# Mutating a minibinder against the HPr phosphocarrier

The target is an HPr family phosphocarrier from Bacillota.

Target sequence: MIVRELEVLNELGFHSRVACRITRSAGEFQSSVHVKKNGQSFDLKNVTGVMMANAKHGDVVTVEIEGPDEEAAAAAMEKLFAEKFGER

Starting binder: SKKKLKQEVDDALVDLLDEAVESGMSDDDIDEILDSFAFLILAGKYEEKTIKKLKKIGKKISSGNYSKKLRDAFKKMARLVDEFLEANQ

Folding the sequences together gives this model.
Amino acid sequence: MIVRELEVLNELGFHSRVACRITRSAGEFQSSVHVKKNGQSFDLKNVTGVMMANAKHGDVVTVEIEGPDEEAAAAAMEKLFAEKFGER
Amino acid sequence: SKKKLKQEVDDALVDLLDEAVESGMSDDDIDEILDSFAFLILAGKYEEKTIKKLKKIGKKISSGNYSKKLRDAFKKMARLVDEFLEANQ
């Protein structure tokens, strides 16, 4: 299992378009990908799961990745967050 | 099943995003569409203002200079959301 602390850098945070982009990226991997926030776990392979996490600009979220391709999945999540999900 | 329908709804949202981007739709229009559908899914019930907005958007997509693939993705998304909301009542 890989655990990463990732900052939400885009202005709008985890809104619907970002949720779709996260879900697309996470869905490429066999590993589970979850955000832990406020004692709850949210599945990043699920658009409504991402939106329910409701992360805002400036939030630091705990991303847990576990599975056969967890290193690639973690690298993909790190890149996606660092690139602001392709947004401002 | 409810789980299968939710997965179909999520897949349709992602497909709708892809088709909207490929059709050259503005970010603001894309956000309005996705936020409106996502709002209904998260609320789990019909909401009149949001449904009226989506009907207006549907007419714009059908009469505008957008691809058939985008129109089909929008119609599929609308059908799946309707089924999802009825299953949640």

All structures and binding outcomes here are computed predictions, not measurements.

## Round 1: Ile30→Gln

Problem: Ile30, on the binder's second helix, only grazes target Arg17. Is Ile30→Gln likely to harm binding?

Solution: No, it is predicted to be neutral, and the starting design remains the parent. Gln30 hydrogen-bonds to target Arg17, but perhaps gains little over bonding to water.

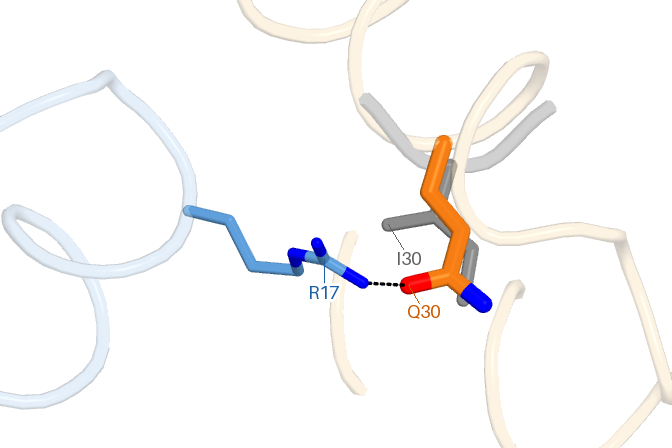
Ile30→Gln beside target Arg17, with the old side chain gray, the new one orange and the target blue. Only one of the repeated predictions is pictured each time, with dashes for its possible hydrogen bonds; only those that persist from model to model count as bonds in the text.

## Round 2: Ile30→Phe/Asp35→Glu/Leu42→Phe

Problem: On the same helix, Ile30 grazes target Arg17, Asp35 hydrogen-bonds to target Ser16, and Leu42 rests against target Thr48, Met51 and Met52. Does Ile30→Phe/Asp35→Glu/Leu42→Phe improve binding?

Solution: No, predicted binding worsens, so the parent stays. The variant cannot be placed reliably on the target. Larger side chains may crowd the interface, but no single mutation can be blamed.

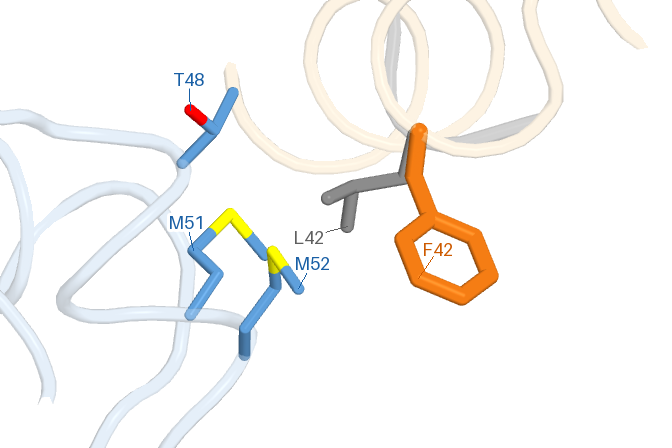
Leu42→Phe, overlaid on the parent's pose, near target Thr48, Met51 and Met52.

## Round 3: Asp10→Met

Problem: Asp10, on the binder's first helix, lies against target Val47. How would you summarise the consequence of Asp10→Met?

Solution: Reduced binding is predicted, and we keep the parent. The new contacts are uncertain, but this spot may prefer a short, charged side chain despite its hydrophobic neighbour.

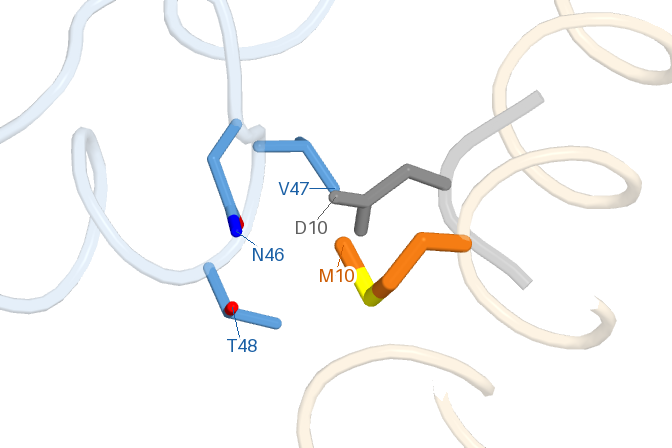
Asp10→Met near target Asn46, Val47 and Thr48.

## Round 4: Leu42→Val

Problem: Binder Leu42 touches target Thr48, Met51 and Met52. Is the Leu42→Val variant a stronger binder than the parent, or a weaker one?

Solution: Neither; it is predicted to bind about equally and is not adopted. Val42 reaches only target Thr48, and binder Leu17 leaves target Cys20. The lost contacts seem dispensable in this parent.

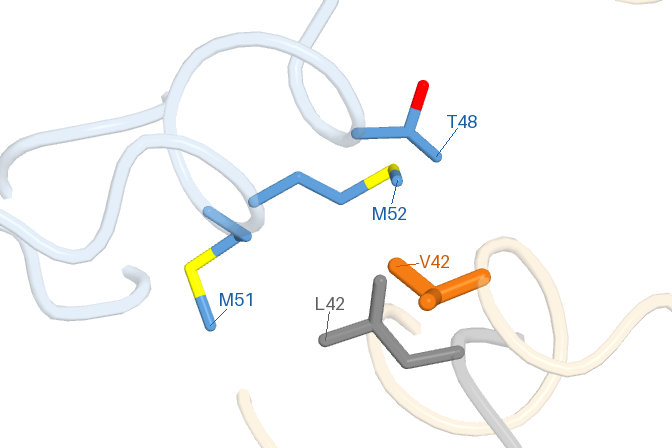
Leu42→Val beside target Thr48, Met51 and Met52.

## Round 5: Asp10→Glu/Leu13→Gly/Asp18→Ser

Problem: On the binder's first helix, Asp10 and Leu13 touch target Val47, while Asp18 forms a salt bridge with target Arg24. How does Asp10→Glu/Leu13→Gly/Asp18→Ser change affinity?

Solution: It is predicted to lower it sharply, so the parent stands. No trustworthy arrangement of the complex emerges. Glycine can loosen a helix and serine lacks the charge for a salt bridge, but the mutations' effects cannot be separated.

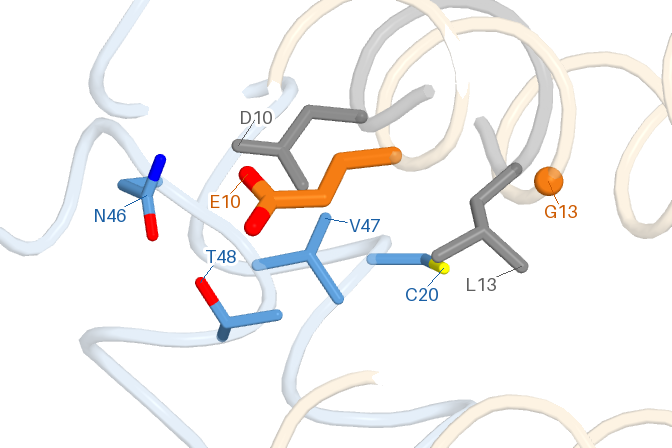
Asp10→Glu/Leu13→Gly, overlaid on the parent's pose, near target Cys20, Asn46, Val47 and Thr48.

## Round 6: Val14→Ala

Problem: Val14, on the binder's first helix, sits against target Cys20 and Arg24. After Val14→Ala, how well does the design bind?

Solution: Far better than before, by prediction, and it becomes the parent. Ala14 hardly reaches either residue, but binder Asp11 gains a backbone hydrogen bond and Asp15 a salt bridge, both with target Arg24. Binder Leu17 also meets target Arg21.

Some contacts go: binder Lys6 with target Thr48, binder Leu13 with target Val47, and binder Asp35's backbone hydrogen bond with target Ser16. The smaller side chain probably lets the helix settle where its acids can reach the arginine, outweighing these losses.

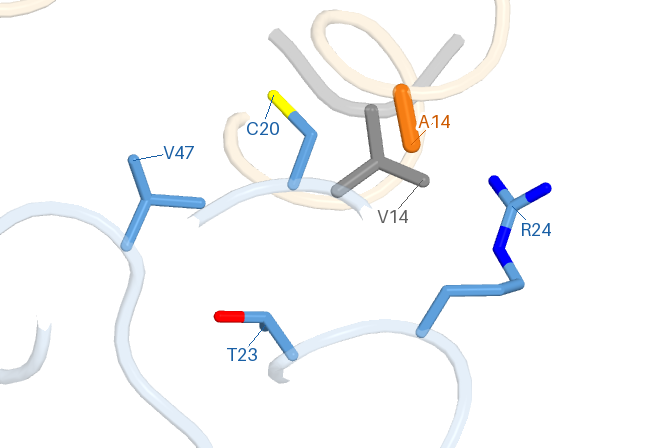
Val14→Ala among target Cys20, Thr23, Arg24 and Val47.

## Round 7: Asp11→Glu

Problem: Binder Asp11, a turn from Ala14, has a backbone hydrogen bond with target Arg24. Is Asp11→Glu likely to be harmful?

Solution: No, it is predicted to help, and it is carried forward. Glu11 forms a salt bridge with target Arg24. Its extra methylene probably brings the same charge within better reach.

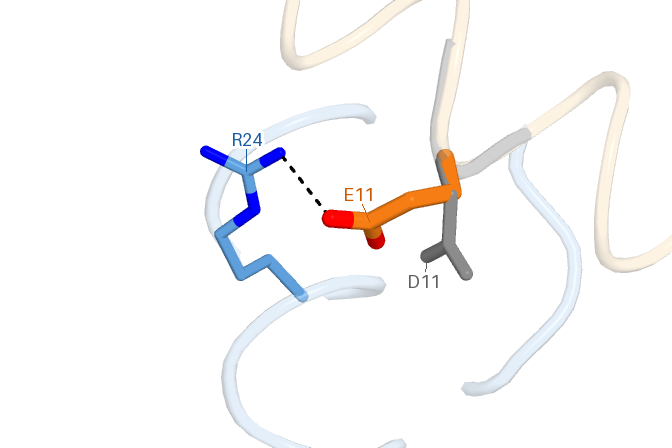
Asp11→Glu beside target Arg24.

## Round 8: Leu42→Met

Problem: In this parent, binder Leu42 leans on target Thr48 and Met52. Does Leu42→Met improve binding?

Solution: No, modelled binding gets worse, and the parent is retained. Met42 keeps only target Thr48, and binder Leu17 loses target Cys20. Valine gives a similar picture without penalty in the starting design, so these contacts do not explain the drop.

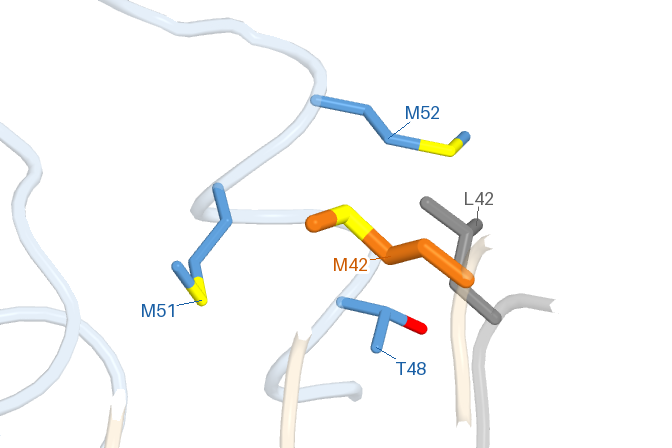
Leu42→Met beside target Thr48, Met51 and Met52.

## Round 9: Asp10→Asn

Problem: Binder Asp10 now touches target Val47 and hydrogen-bonds to its backbone. What, in brief, does Asp10→Asn do to binding?

Solution: Predicted binding is greatly reduced, and the mutation is dropped. Yet Asn10 looks well connected, touching target Asn46 and Val47 and hydrogen-bonding to Asn46 and the backbone of Lys45 and Val47. Binder Asp27 gains a backbone hydrogen bond with target Arg17, while binder Lys6 and Leu17 lose target Asn46 and Cys20, respectively. Since asparagine is nearly aspartate's shape, the missing charge is the likely cause.

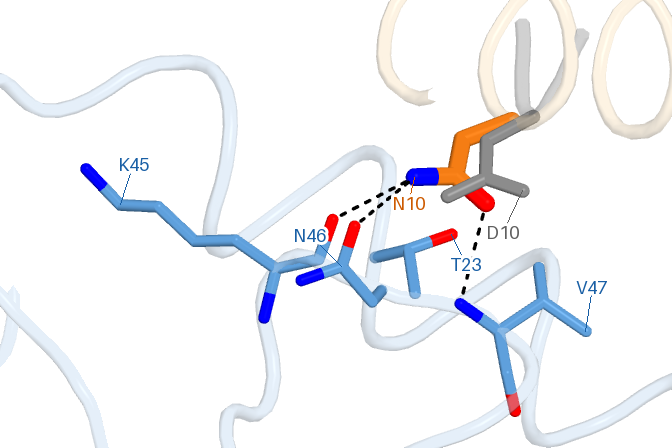
Asp10→Asn among target Thr23, Lys45, Asn46 and Val47.

## Round 10: Asp31→Ser

Problem: Asp31, on the binder's second helix, forms a salt bridge with target Arg17. Which better describes Asp31→Ser: stronger than the parent, or weaker?

Solution: Much weaker in the prediction, so Asp31 stays. Ser31 scarcely reaches target Arg17, and binder Glu11 loses its bridge to target Arg24. The original charge pair may help position the whole binder.

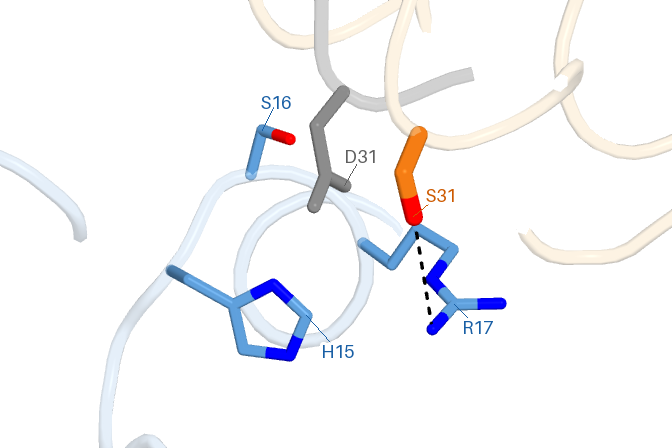
Asp31→Ser near target His15, Ser16 and Arg17.

## Round 11: Lys6→Arg/Leu13→Val/Asp31→Glu

Problem: On the binder's first helix, Lys6 hydrogen-bonds to target Asn46 and Leu13 touches target Cys20; on its second, Asp31 pairs with target Arg17. How does Lys6→Arg/Leu13→Val/Asp31→Glu change affinity?

Solution: Computed affinity falls steeply, and the parent stays. The binder's placement is unreliable. Each mutation preserves chemical class, suggesting that length and shape matter, though we cannot say at which position.

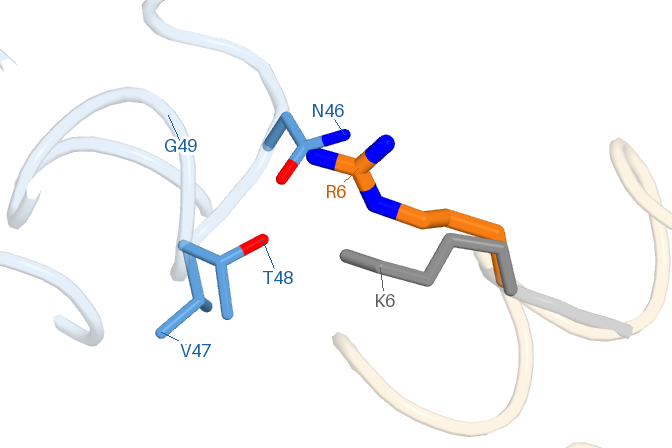
Lys6→Arg, overlaid on the parent's pose, near target Asn46, Val47, Thr48 and Gly49.

## Round 12: Ala14→Val

Problem: Binder Ala14 only brushes target Cys20 and Arg24. After Ala14→Val, with Glu11 now present, how well does the design bind?

Solution: It is expected to bind far less well, so alanine remains. Val14 presses against target Cys20, Thr23 and Arg24, but binder Glu11 and Asp15 lose their bridges to that arginine. Binder Asp10 shifts its hydrogen bond from target Val47 to Asn46. As round 6 suggests, bulk here probably obstructs more valuable charge pairs.

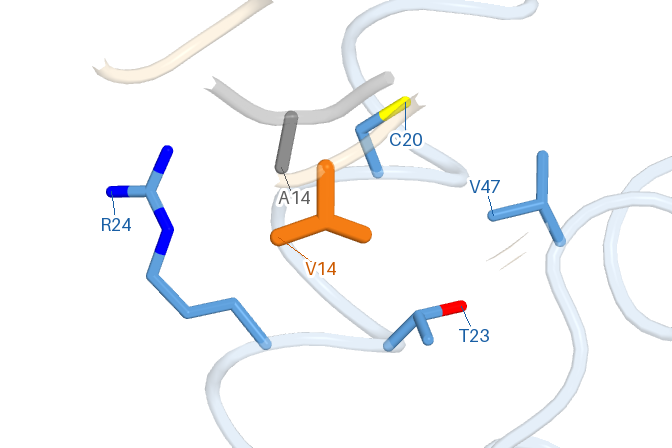
Ala14→Val among target Cys20, Thr23, Arg24 and Val47.

## Round 13: Val21→Glu

Problem: Val21, on the binder's first helix, makes no lasting contact with the target. Is Val21→Glu likely to harm binding?

Solution: Yes, the predicted harm is large, and we keep the parent. Glu21 forms a salt bridge with target Arg21, but binder Glu11 loses its bridge to target Arg24 and binder Leu17 leaves target Cys20. The new pair may pull the helix out of a better position.

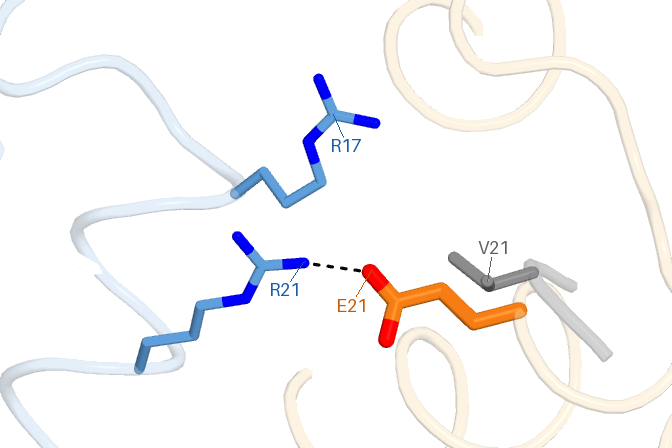
Val21→Glu near target Arg17 and Arg21.

## Round 14: Asp10→Asn/Asp15→Asn/Leu17→Ile

Problem: Along the binder's first helix, Asp10 bonds to target Val47's backbone, Asp15 pairs with target Arg24, and Leu17 nestles among target Arg17, Cys20 and Arg21. Does Asp10→Asn/Asp15→Asn/Leu17→Ile improve binding?

Solution: No, predicted binding is far worse, and the parent stands. Asn10 moves to target Asn46 and Thr48, Asn15 only skims target Arg24, and Ile17 retains just target Cys20. Among other rearrangements, binder Glu11 loses its salt bridge. Asp10→Asn is very costly alone, so the other mutations' share is unknown.

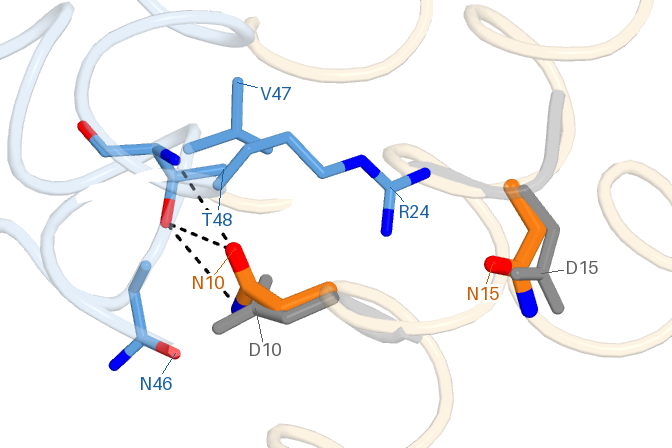
Asp10→Asn/Asp15→Asn near target Arg24, Asn46, Val47 and Thr48, with the parent overlaid on the new pose.

## Round 15: Leu13→Phe

Problem: Binder Leu13 rests on target Cys20. How would you sum up the effect of Leu13→Phe?

Solution: Strongly reduced binding is predicted, so leucine stays. Phe13 touches target Cys20 and Val47, but binder Glu11 and Asp15 lose their bridges to target Arg24, and binder Lys6 its bond to target Asn46. The ring probably wedges the helix away from these partners.

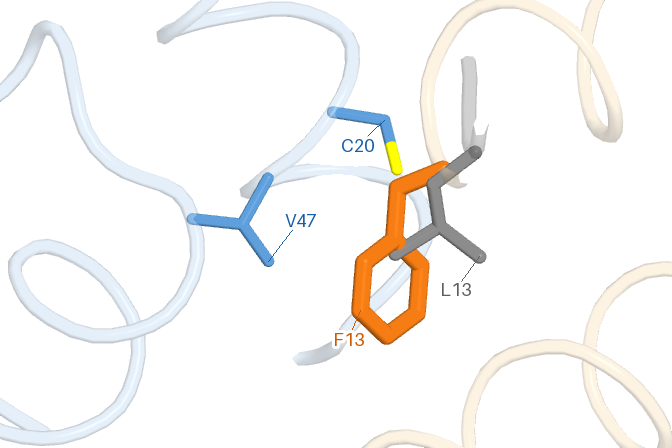
Leu13→Phe beside target Cys20 and Val47.

## Round 16: Gly24→Arg/Ala38→Leu/Leu42→Met

Problem: Gly24, in a binder loop, has no persistent partner on the target. On the binder's second helix, Ala38 touches target Met51, and Leu42 target Thr48 and Met52. Does Gly24→Arg/Ala38→Leu/Leu42→Met make a stronger binder or a weaker one?

Solution: A stronger one is predicted, and it becomes the parent. The binder's new Arg24 still finds no stable partner. Leu38 spans target Ser16, Val47 and Met51, Met42 touches target Thr48 and Met51, and binder Ile41 leaves target Thr48. Fuller packing by Leu38 is a plausible reason, especially as Leu42→Met alone fares worse, but no variant isolates it.

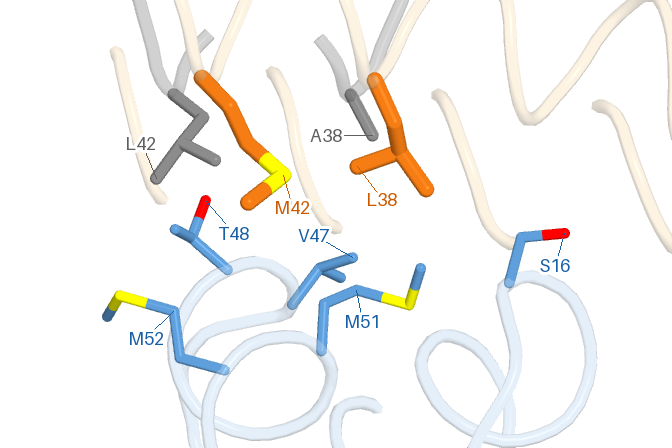
Ala38→Leu/Leu42→Met among target Ser16, Val47, Thr48, Met51 and Met52.

## Round 17: Leu17→His

Problem: Binder Leu17 lies against target Arg17, Cys20 and Arg21. How does Leu17→His change affinity?

Solution: Predicted affinity drops greatly, and the parent is kept. His17 touches the same residues, but binder Glu11 and Asp18 lose their bridges to target Arg24 and Arg21, respectively, and binder Leu13 leaves target Cys20. A flat, polar ring probably fits the cysteine and the arginines' hydrocarbon stems less well than leucine.

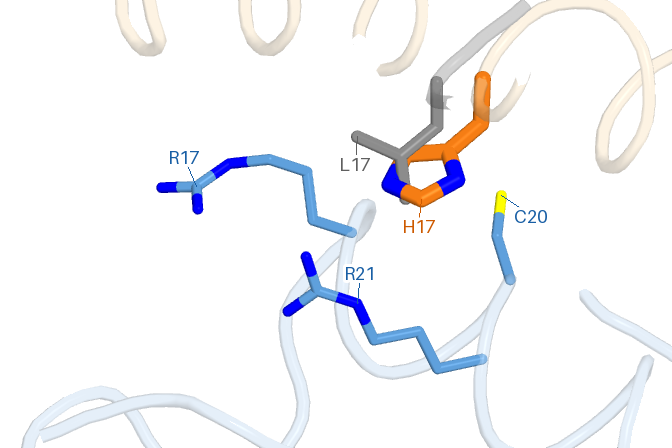
Leu17→His among target Arg17, Cys20 and Arg21.

## What this target wants from a binder

The best design comes from round 16 and carries Asp11→Glu/Val14→Ala/Gly24→Arg/Ala38→Leu/Leu42→Met. It is predicted to bind far better than the start, with a confidently modelled interface.

Final binder: SKKKLKQEVDEALADLLDEAVESRMSDDDIDEILDSFLFLIMAGKYEEKTIKKLKKIGKKISSGNYSKKLRDAFKKMARLVDEFLEANQ

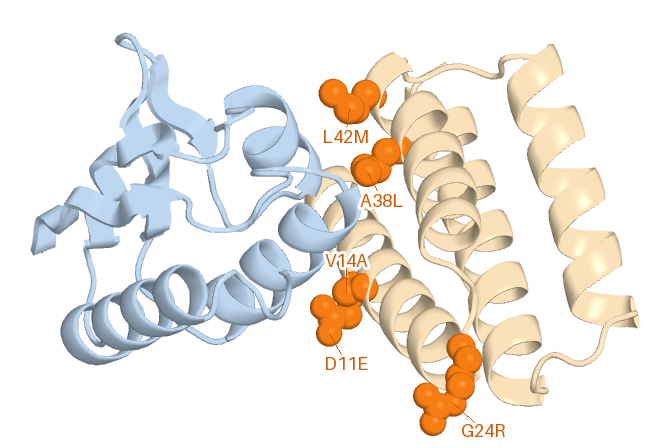
The final complex, with the target pale blue, the binder pale orange and side chains that differ from the start as orange spheres.

The predictions favor acidic side chains facing the target's arginines: binder Glu11, Asp15 and Asp18 around target Arg24, with Asp18 also reaching target Arg21, and binder Asp27 and Asp31 at target Arg17. They also favor aspartate at binder position 10, against target Val47's backbone, over asparagine or methionine.

Between these charges, they prefer a small alanine at binder position 14 and leucines at 13 and 17, against target Cys20. On the binder's second helix, Leu34 and Asp35 meet target Ser16, while Leu38 and Met42 cover the patch around target Met51, although this last pair is favored only in a combination that includes Gly24→Arg.

They argue against removing the charge at binder positions 10 or 31, adding bulk at 13 or 14, or placing histidine at 17 or glutamate at 21. Above all, a new local contact appears a poor trade when it costs a salt bridge to target Arg24.